# A nanobody against a MORN repeat-containing protein

The starting design was a nanobody that rested two of its loops, CDR2 and CDR3, against a MORN repeat-containing protein from Desulfobacterales. CDR2 lay mostly across the target's strands, while CDR3 met its N-terminus and a neighbouring loop. All structures here were predicted, and every statement about binding was computed from them rather than measured.

Target: MSGVGIVHYTKNDEPGTLVAEWCHSEYGNGTGVATGGPSKGFEGHYRIIYYDDQGNLQAERELDIKKSGAQYQVSWLNNGDVSAVGIGIETSGGLSVGYRD

Starting nanobody: QVQLVESGGGLVQAGGSLTLSCVASGRTFSTLNMGWFRQAPGKEREFVAAISSSFGFTNYADSVKGRFTISRDDAKNTVYLQMNSLKPEETAVYYCAARREVRKYWTEEDVDYWGQGTQVTVSS

Backbone model:
């Protein structure tokens, strides 16, 4: 059985920062913060930290977001190696990404 | 085909600490969900901890939360179990486990690959 999930990224007042809300078919839901990206748009390279619904640190990854036409292609990396991928669409509130684990 | 080799077991006094390592070979380690089970004398093998491949999410048995920490280093194809504040009842053979599918809650029937185990003995 494979895991599936969604993460939604929004911008806040900090340049280069994304706020994440995620859900995962096996792990429930939580939050995250991506930092170190560009001040405009979602495309870029970030460091992302994930938290569970109790606020506990769950994981850290590099996050790479690229746009091709209307689709966003998202990669999570561990020590430079892609460990997960997703695809996303931009909505009025942010960037919504589906992934399979 | 995946081979898992544990190390780091031994004798330690109650209240002490020990780090277990498990090196994987064969398939790409970064695609494997890794975990640890243990089997105490006269008991069934039980889940201890797991860490997912894609995002590194962790899960722990209630009995070890706050004392044990699982981590992974994909560059070294190694998963670690840091065990602190060890209790005599944690004397067991500890097994490295791997699976391809992600699950928060592991049972031994869901494990795809097992190590041969390493003995941990906690003296009182």
């Amino acid at each position: 059985m494979s895991g599936v999930g969604i993460v939604h990224y929004t911008k806040n007042d900090e340049p280069g920062t994304l706020v994440a809300e995620w859900c995962h078919s096996e792990y429930g839901n939580g939050t995250g913060v991506a930092t170190g990206g560009p001040s405009k748009g979602f495309e870029g390279h970030y460091r992302i930290i994930y938290y569970d619904d109790q606020g506990n640190l769950q994981a850290e990854r590099e996050l790479d977001i690229k746009k091709s036409g209307a689709q966003y292609q998202v990669s999570w990396l561990n020590n430079g190696d892609v460990s997960a991928v997703g695809i996303g669409i931009e909505t009025s509130g942010g960037l919504s990404v589906g992934y399979r684990d | 085909q995946v081979q898992l080799v544990e190390s780091g077991g031994g004798l330690v006094q109650a209240g002490g600490s020990l780090t277990l390592s498990c090196v994987a070979s064969g398939r790409t380690f970064s695609t494997l969900n890794m975990g640890w089970f243990r089997q105490a004398p006269g008991k069934e093998r039980e889940f201890v901890a797991a860490i997912s491949s894609s995002f590194g999410f962790t899960n722990y048995a209630d009995s070890v939360k706050g004392r044990f920490t699982i981590s992974r280093d994909d560059a070294k194809n190694t998963v670690y179990l840091q065990m602190n504040s060890l209790k005599p009842e944690e004397t067991a053979v500890y097994y490295c486990a791997a699976r391809r599918e992600v699950r928060k809650y592991w049972t031994e029937e869901d494990v795809d690959y097992w190590g041969q185990g390493t003995q941990v003995t906690v003296s009182s």

Residues are numbered sequentially along each chain, without an antibody scheme. In CDR2, F55 lay against target W76, A84, Y99 and D101, and F57 against target H24, Y27, Q58 and A59, while binder S53 and S54 supplied hydrogen bonds. In CDR3, E101 and V102 met the target's first residues, and R103 formed a salt bridge with target E26. Each step mutated the best design so far, called the reference, and was judged against it.

## CDR2 and the adjoining target loop

The first step changed G to V at position 56, and the variant was predicted to bind far more weakly. The glycine had only grazed target Q58, A59 and R61. With valine the nanobody could not be placed reliably, perhaps because a branched side chain crowded this spot or strained the loop.

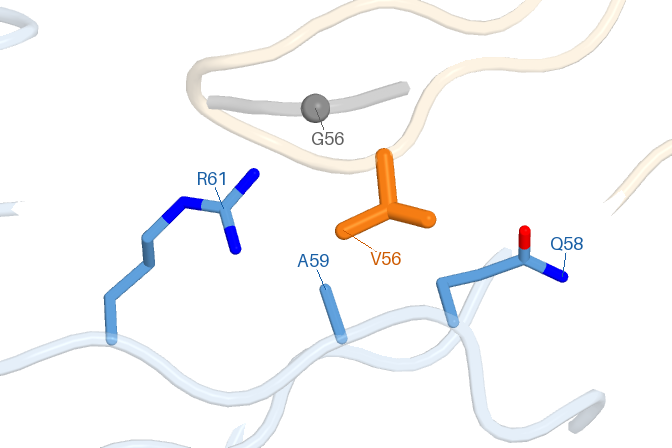
G to V at position 56, with the old residue in gray, the new one in orange and target Q58, A59 and R61 in blue. Only one of the repeated predictions is pictured each time, with dashes for its possible hydrogen bonds; only those that persist from model to model count as bonds in the text.

Changing F to D at position 55 together with F to H at position 57 was predicted to weaken binding greatly. Both rings had rested on aromatic parts of the target, and no dependable pose remained. Loss of nonpolar packing was a plausible cause, though neither mutation could be singled out.

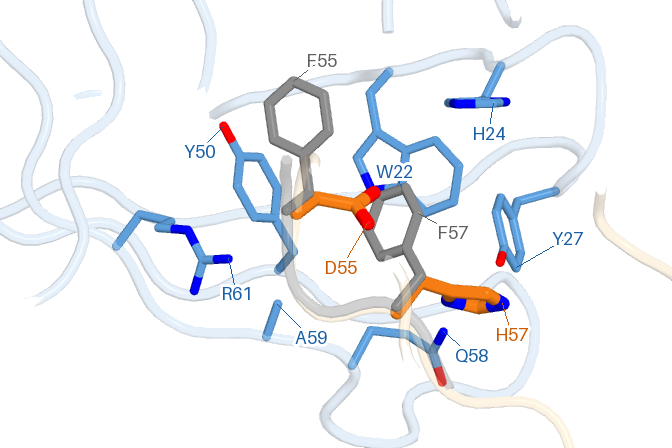
F to D at position 55 and F to H at position 57, overlaid on the earlier pose near target H24, Y27, Y50 and R61.

With K to F at position 104, in CDR3, the nanobody was predicted to bind more weakly. The lysine had lain along target E26 and Y27, its backbone hydrogen-bonded to E26. The variant's placement was uncertain, but a flexible, positive side chain may have suited that acidic neighbour better than a ring.

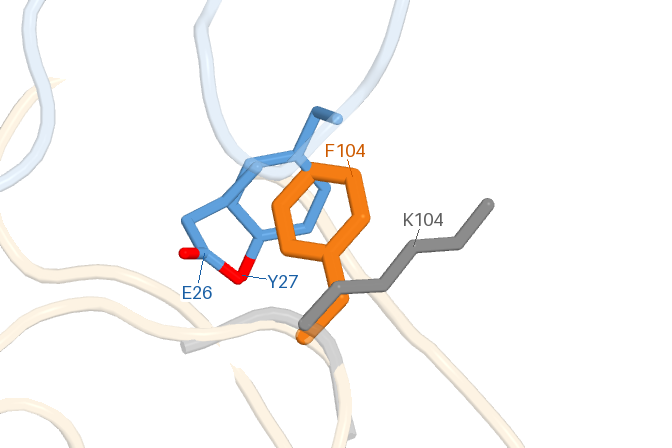
K to F at position 104, overlaid on the earlier pose beside target E26 and Y27.

The next step paired F to W at position 55 with G to N at position 56 and left predicted binding about the same. Tryptophan kept contact with target W76, A84 and Y99, reached Y50 and made hydrogen bonds to Q58 and D101, while asparagine merely brushed the surface. Binder V102 gained target G3, and binder S54 lost a backbone bond to target S83. Gains and losses may have cancelled, and the pair was not kept.

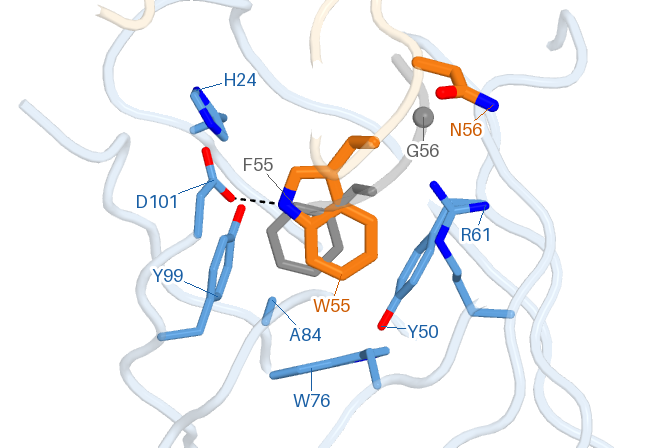
F to W at position 55 and G to N at position 56, with target Y50, R61, W76 and Y99.

Mutation of F to G at position 57 was predicted to weaken binding sharply. It removed the ring that had spanned target H24, Y27, Q58 and A59, and the model no longer settled on a pose. This suggested that the position needed a substantial side chain.

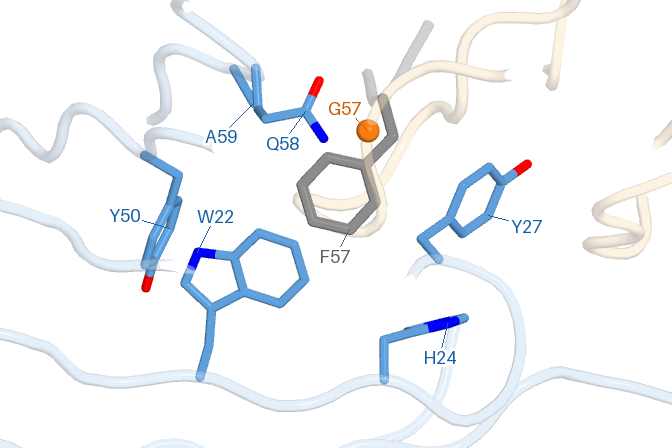
F to G at position 57, with target H24, Y27, Q58 and A59.

A variant with F to Y at position 55 was predicted to bind more weakly, and its placement was unreliable. Tyrosine added only a hydroxyl to the ring that had lain against target W76, A84, Y99 and D101, so that group may have lacked room or a suitable partner.

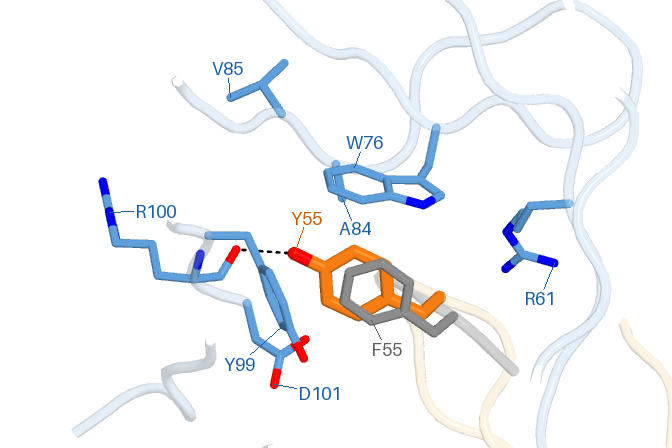
F to Y at position 55, with target W76, A84, Y99 and D101.

Changing F to I at position 55 was predicted to strengthen binding. Isoleucine kept target W76 and Y99, exchanged A84 and D101 for Y50, and hydrogen-bonded through its backbone to R61. New backbone bonds also joined binder T58 to target Q58 and framework R72 to target N78. The smaller nonpolar side chain apparently let the loop seat better, and this design became the reference.

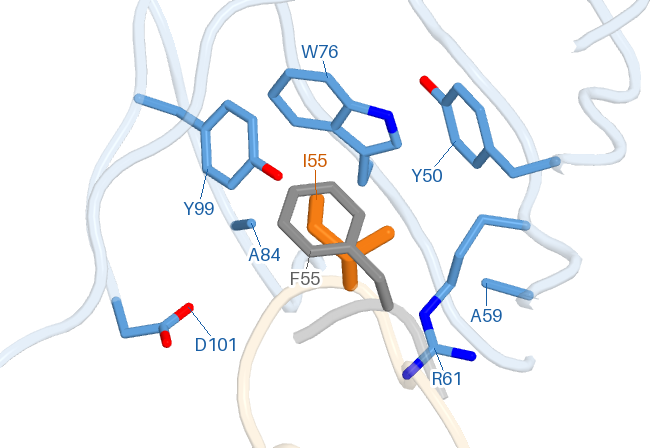
F to I at position 55, with target Y50, R61, W76 and Y99.

On that background, G to R at position 56 was predicted to weaken binding greatly. Glycine's light touch on target Q58, A59 and R61 gave way to no trustworthy arrangement. Crowding or lost backbone freedom could explain both this result and the valine one, and repulsion from target R61 may have added to it.

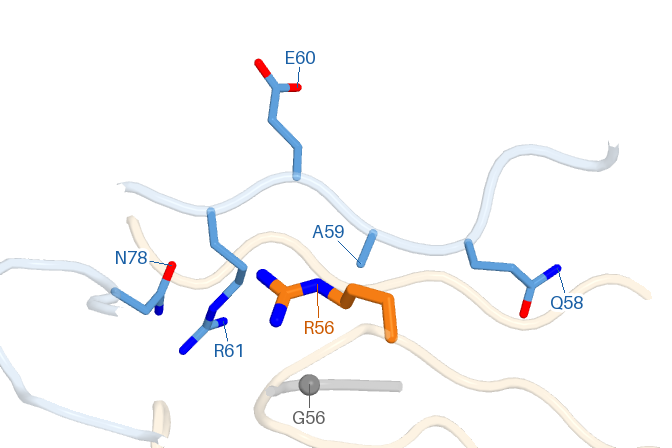
G to R at position 56, with target Q58, A59, E60 and R61.

## The target's termini and the surface around Y27

Combining E to D at position 101 with V to N at position 102 gave a nanobody predicted to bind more weakly. In the reference, binder E101 had just reached target M1, whereas the shorter aspartate held no lasting contact. At position 102, packing against target D101 became a hydrogen bond to its backbone. The new bond evidently did not make up for the losses, but the two mutations were not separated.

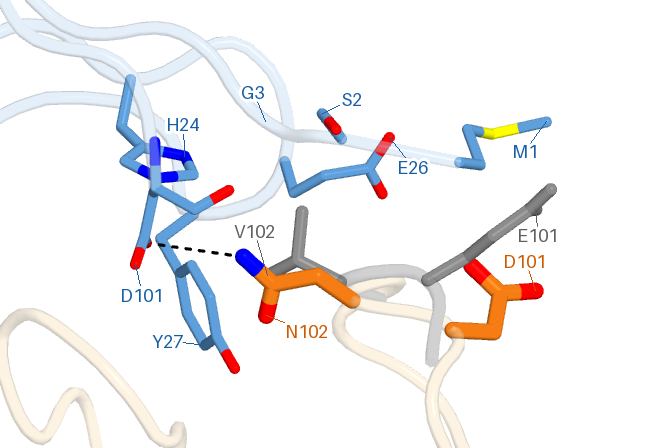
E to D at position 101 and V to N at position 102, with target M1, S2, G3 and D101.

A step joining S to L at position 52 with R to A at position 99 was predicted to strengthen binding. The serine had only skimmed target Y27 and R61, whereas leucine packed against Y27, whose ring offers a natural surface for a hydrocarbon side chain. Binder F57 also gained target Y50, and binder V102 gained target G3. Position 99 made no persistent contact in either form, although an indirect contribution remained possible. Both mutations passed into the reference.

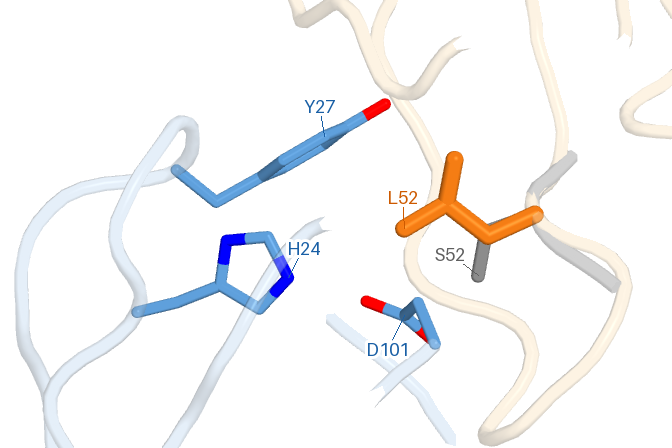
S to L at position 52, with target H24, Y27 and D101.

After V to R at position 102, the design was predicted to bind far more weakly. Valine had nestled against target S2, G3 and E26, while arginine touched S2 and D101. Binder R103 lost its backbone bond to target Y27, although framework D73 gained a bond to target N79. The long, charged side chain probably disturbed the fit of CDR3.

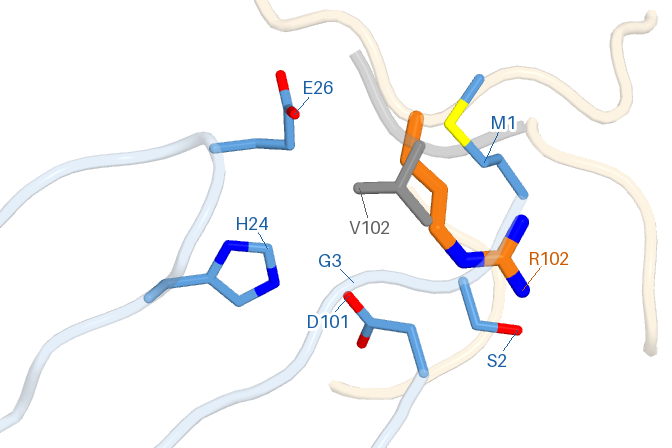
V to R at position 102, with target S2, G3, E26 and D101.

Changing F to R at position 57 made little difference to predicted binding. Arginine still lay against target W22, H24, Y27 and Q58, trading contact with Y50 and A59 for hydrogen bonds to Q58 and Y99. Binder E101 gained a bond to target M1, and binder T58 lost one to target Q58. A long side chain with a flat end seemed able to stand in for the ring, but the reference kept phenylalanine.

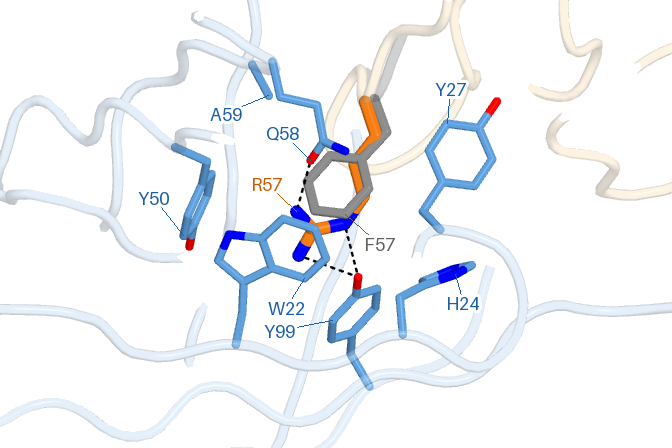
F to R at position 57, with target W22, H24, Y27, Q58 and Y99.

## The CDR2 tip against the strands

Together, S to N at position 54 and R to F at position 103 were predicted to weaken binding. Asparagine lost serine's hydrogen bond to target D101 but added contact with A84 and bonds to R61 and R100. Position 103 kept its backbone bond to target Y27. These contacts did not readily explain the decline or show which mutation caused it.

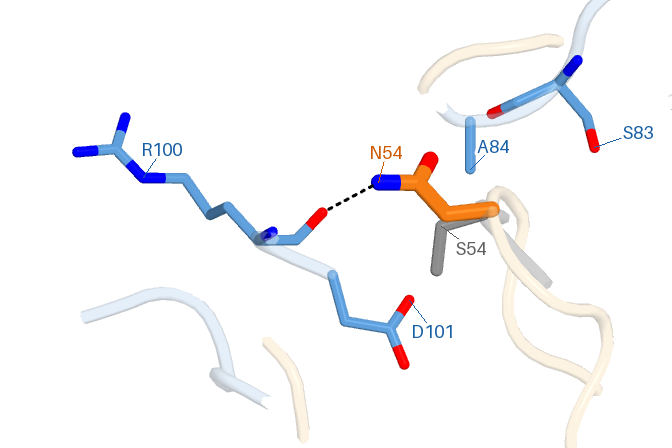
S to N at position 54, with target S83, A84, R100 and D101.

With S to G at position 54, the nanobody was predicted to bind more tightly. Glycine gave up serine's contacts with target D101, kept the backbone bond to S83 and added one to R61. Backbone placement thus appeared to matter more here than the side-chain bond, and the mutation was carried forward.

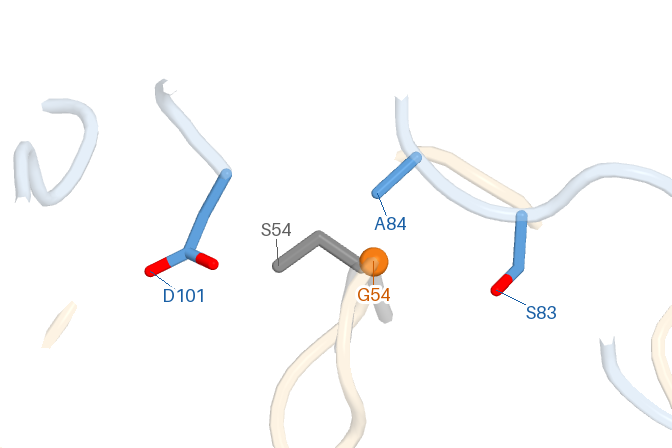
S to G at position 54, with target S83, A84 and D101.

Mutation of I to T at position 55 was predicted to weaken binding. Threonine stayed against target Y99 but lost Y50, W76 and the bond to R61. It hydrogen-bonded instead to target D101, which binder L52 and G54 now also contacted. These additions seemed a poor exchange for nonpolar packing among the aromatic rings.

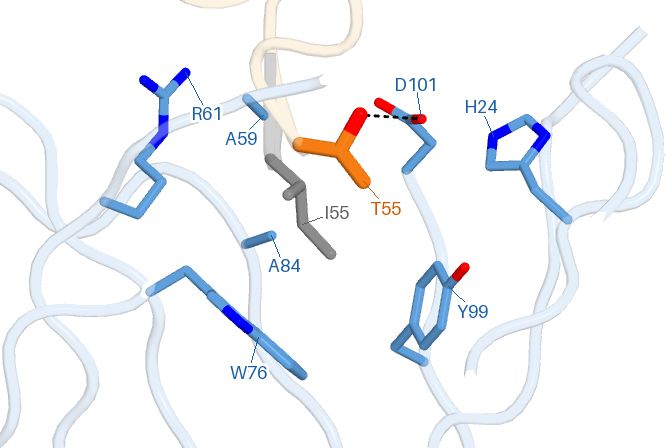
I to T at position 55, with target R61, W76, Y99 and D101.

Changing L to S at position 52 and I to F at position 55 restored two starting residues and was predicted to weaken binding greatly. Serine still touched target Y27, while phenylalanine again lay against A84 and D101 in place of Y50. Binder F57 lost target Y50, binder T58 lost a bond to target Q58, and binder N59 lost target Y27. The pair appeared to shift the seating of CDR2 as a whole.

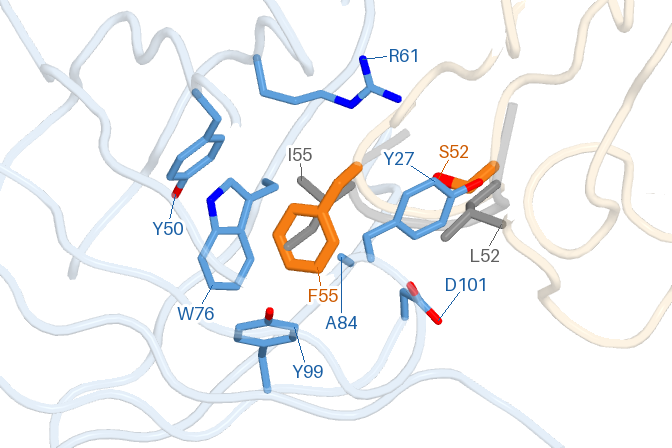
L to S at position 52 and I to F at position 55, with target Y27, Y50, W76 and Y99.

A variant with I to L at position 55 was predicted to bind about as tightly as the reference. Leucine met the same target rings, Y50, W76 and Y99, though without the backbone bond to R61. Nonpolar character at this size seemed to count for more than the branching pattern, and isoleucine was retained.

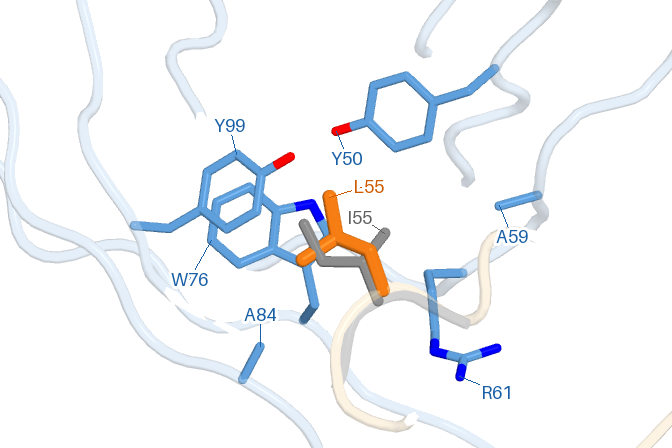
I to L at position 55, with target Y50, R61, W76 and Y99.

## The interface as a whole

The best design carried S to L at position 52, S to G at position 54, F to I at position 55 and R to A at position 99. It was predicted to bind far more tightly than the starting nanobody, and its interface was modelled with confidence.

Final nanobody: QVQLVESGGGLVQAGGSLTLSCVASGRTFSTLNMGWFRQAPGKEREFVAAILSGIGFTNYADSVKGRFTISRDDAKNTVYLQMNSLKPEETAVYYCAAAREVRKYWTEEDVDYWGQGTQVTVSS

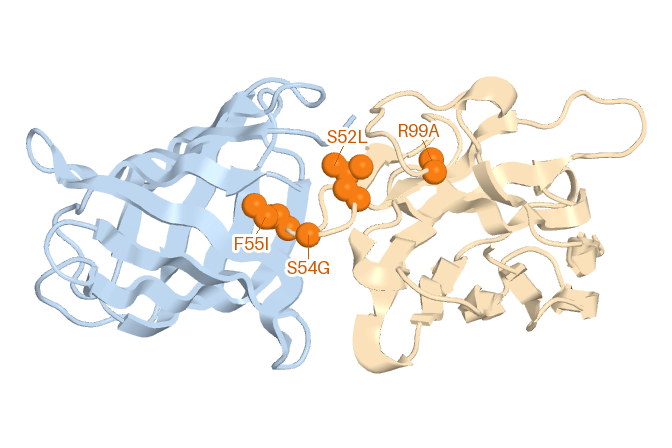
The final complex, with the target in pale blue, the binder in pale orange and the side chains that differ from the start as orange spheres.

The predictions favored an interface carried mainly by CDR2. Position 55 did best with a medium-sized aliphatic side chain, isoleucine or leucine, against target Y50, W76 and Y99. Position 57 called for a large one, phenylalanine or arginine, across target W22, H24 and Y27. Glycine was favored at position 54, where the backbone bonded to target R61 and S83, and nothing tried improved on glycine at position 56. Leucine at position 52 covered target Y27, though its gain was seen only alongside alanine at position 99. In CDR3, the predictions favored keeping the compact V102 near the target's N-terminus and K104 beside target Y27.

They argued against valine or arginine at position 56, glycine at position 57, arginine at position 102 and phenylalanine at position 104. At position 55 they disfavored threonine, tyrosine and the original phenylalanine, while tryptophan, paired with asparagine at position 56, only matched the start. Extra hydrogen bonds alone were an unreliable guide, since the predicted gains came with well-fitted nonpolar packing or a better-bonded CDR2 backbone.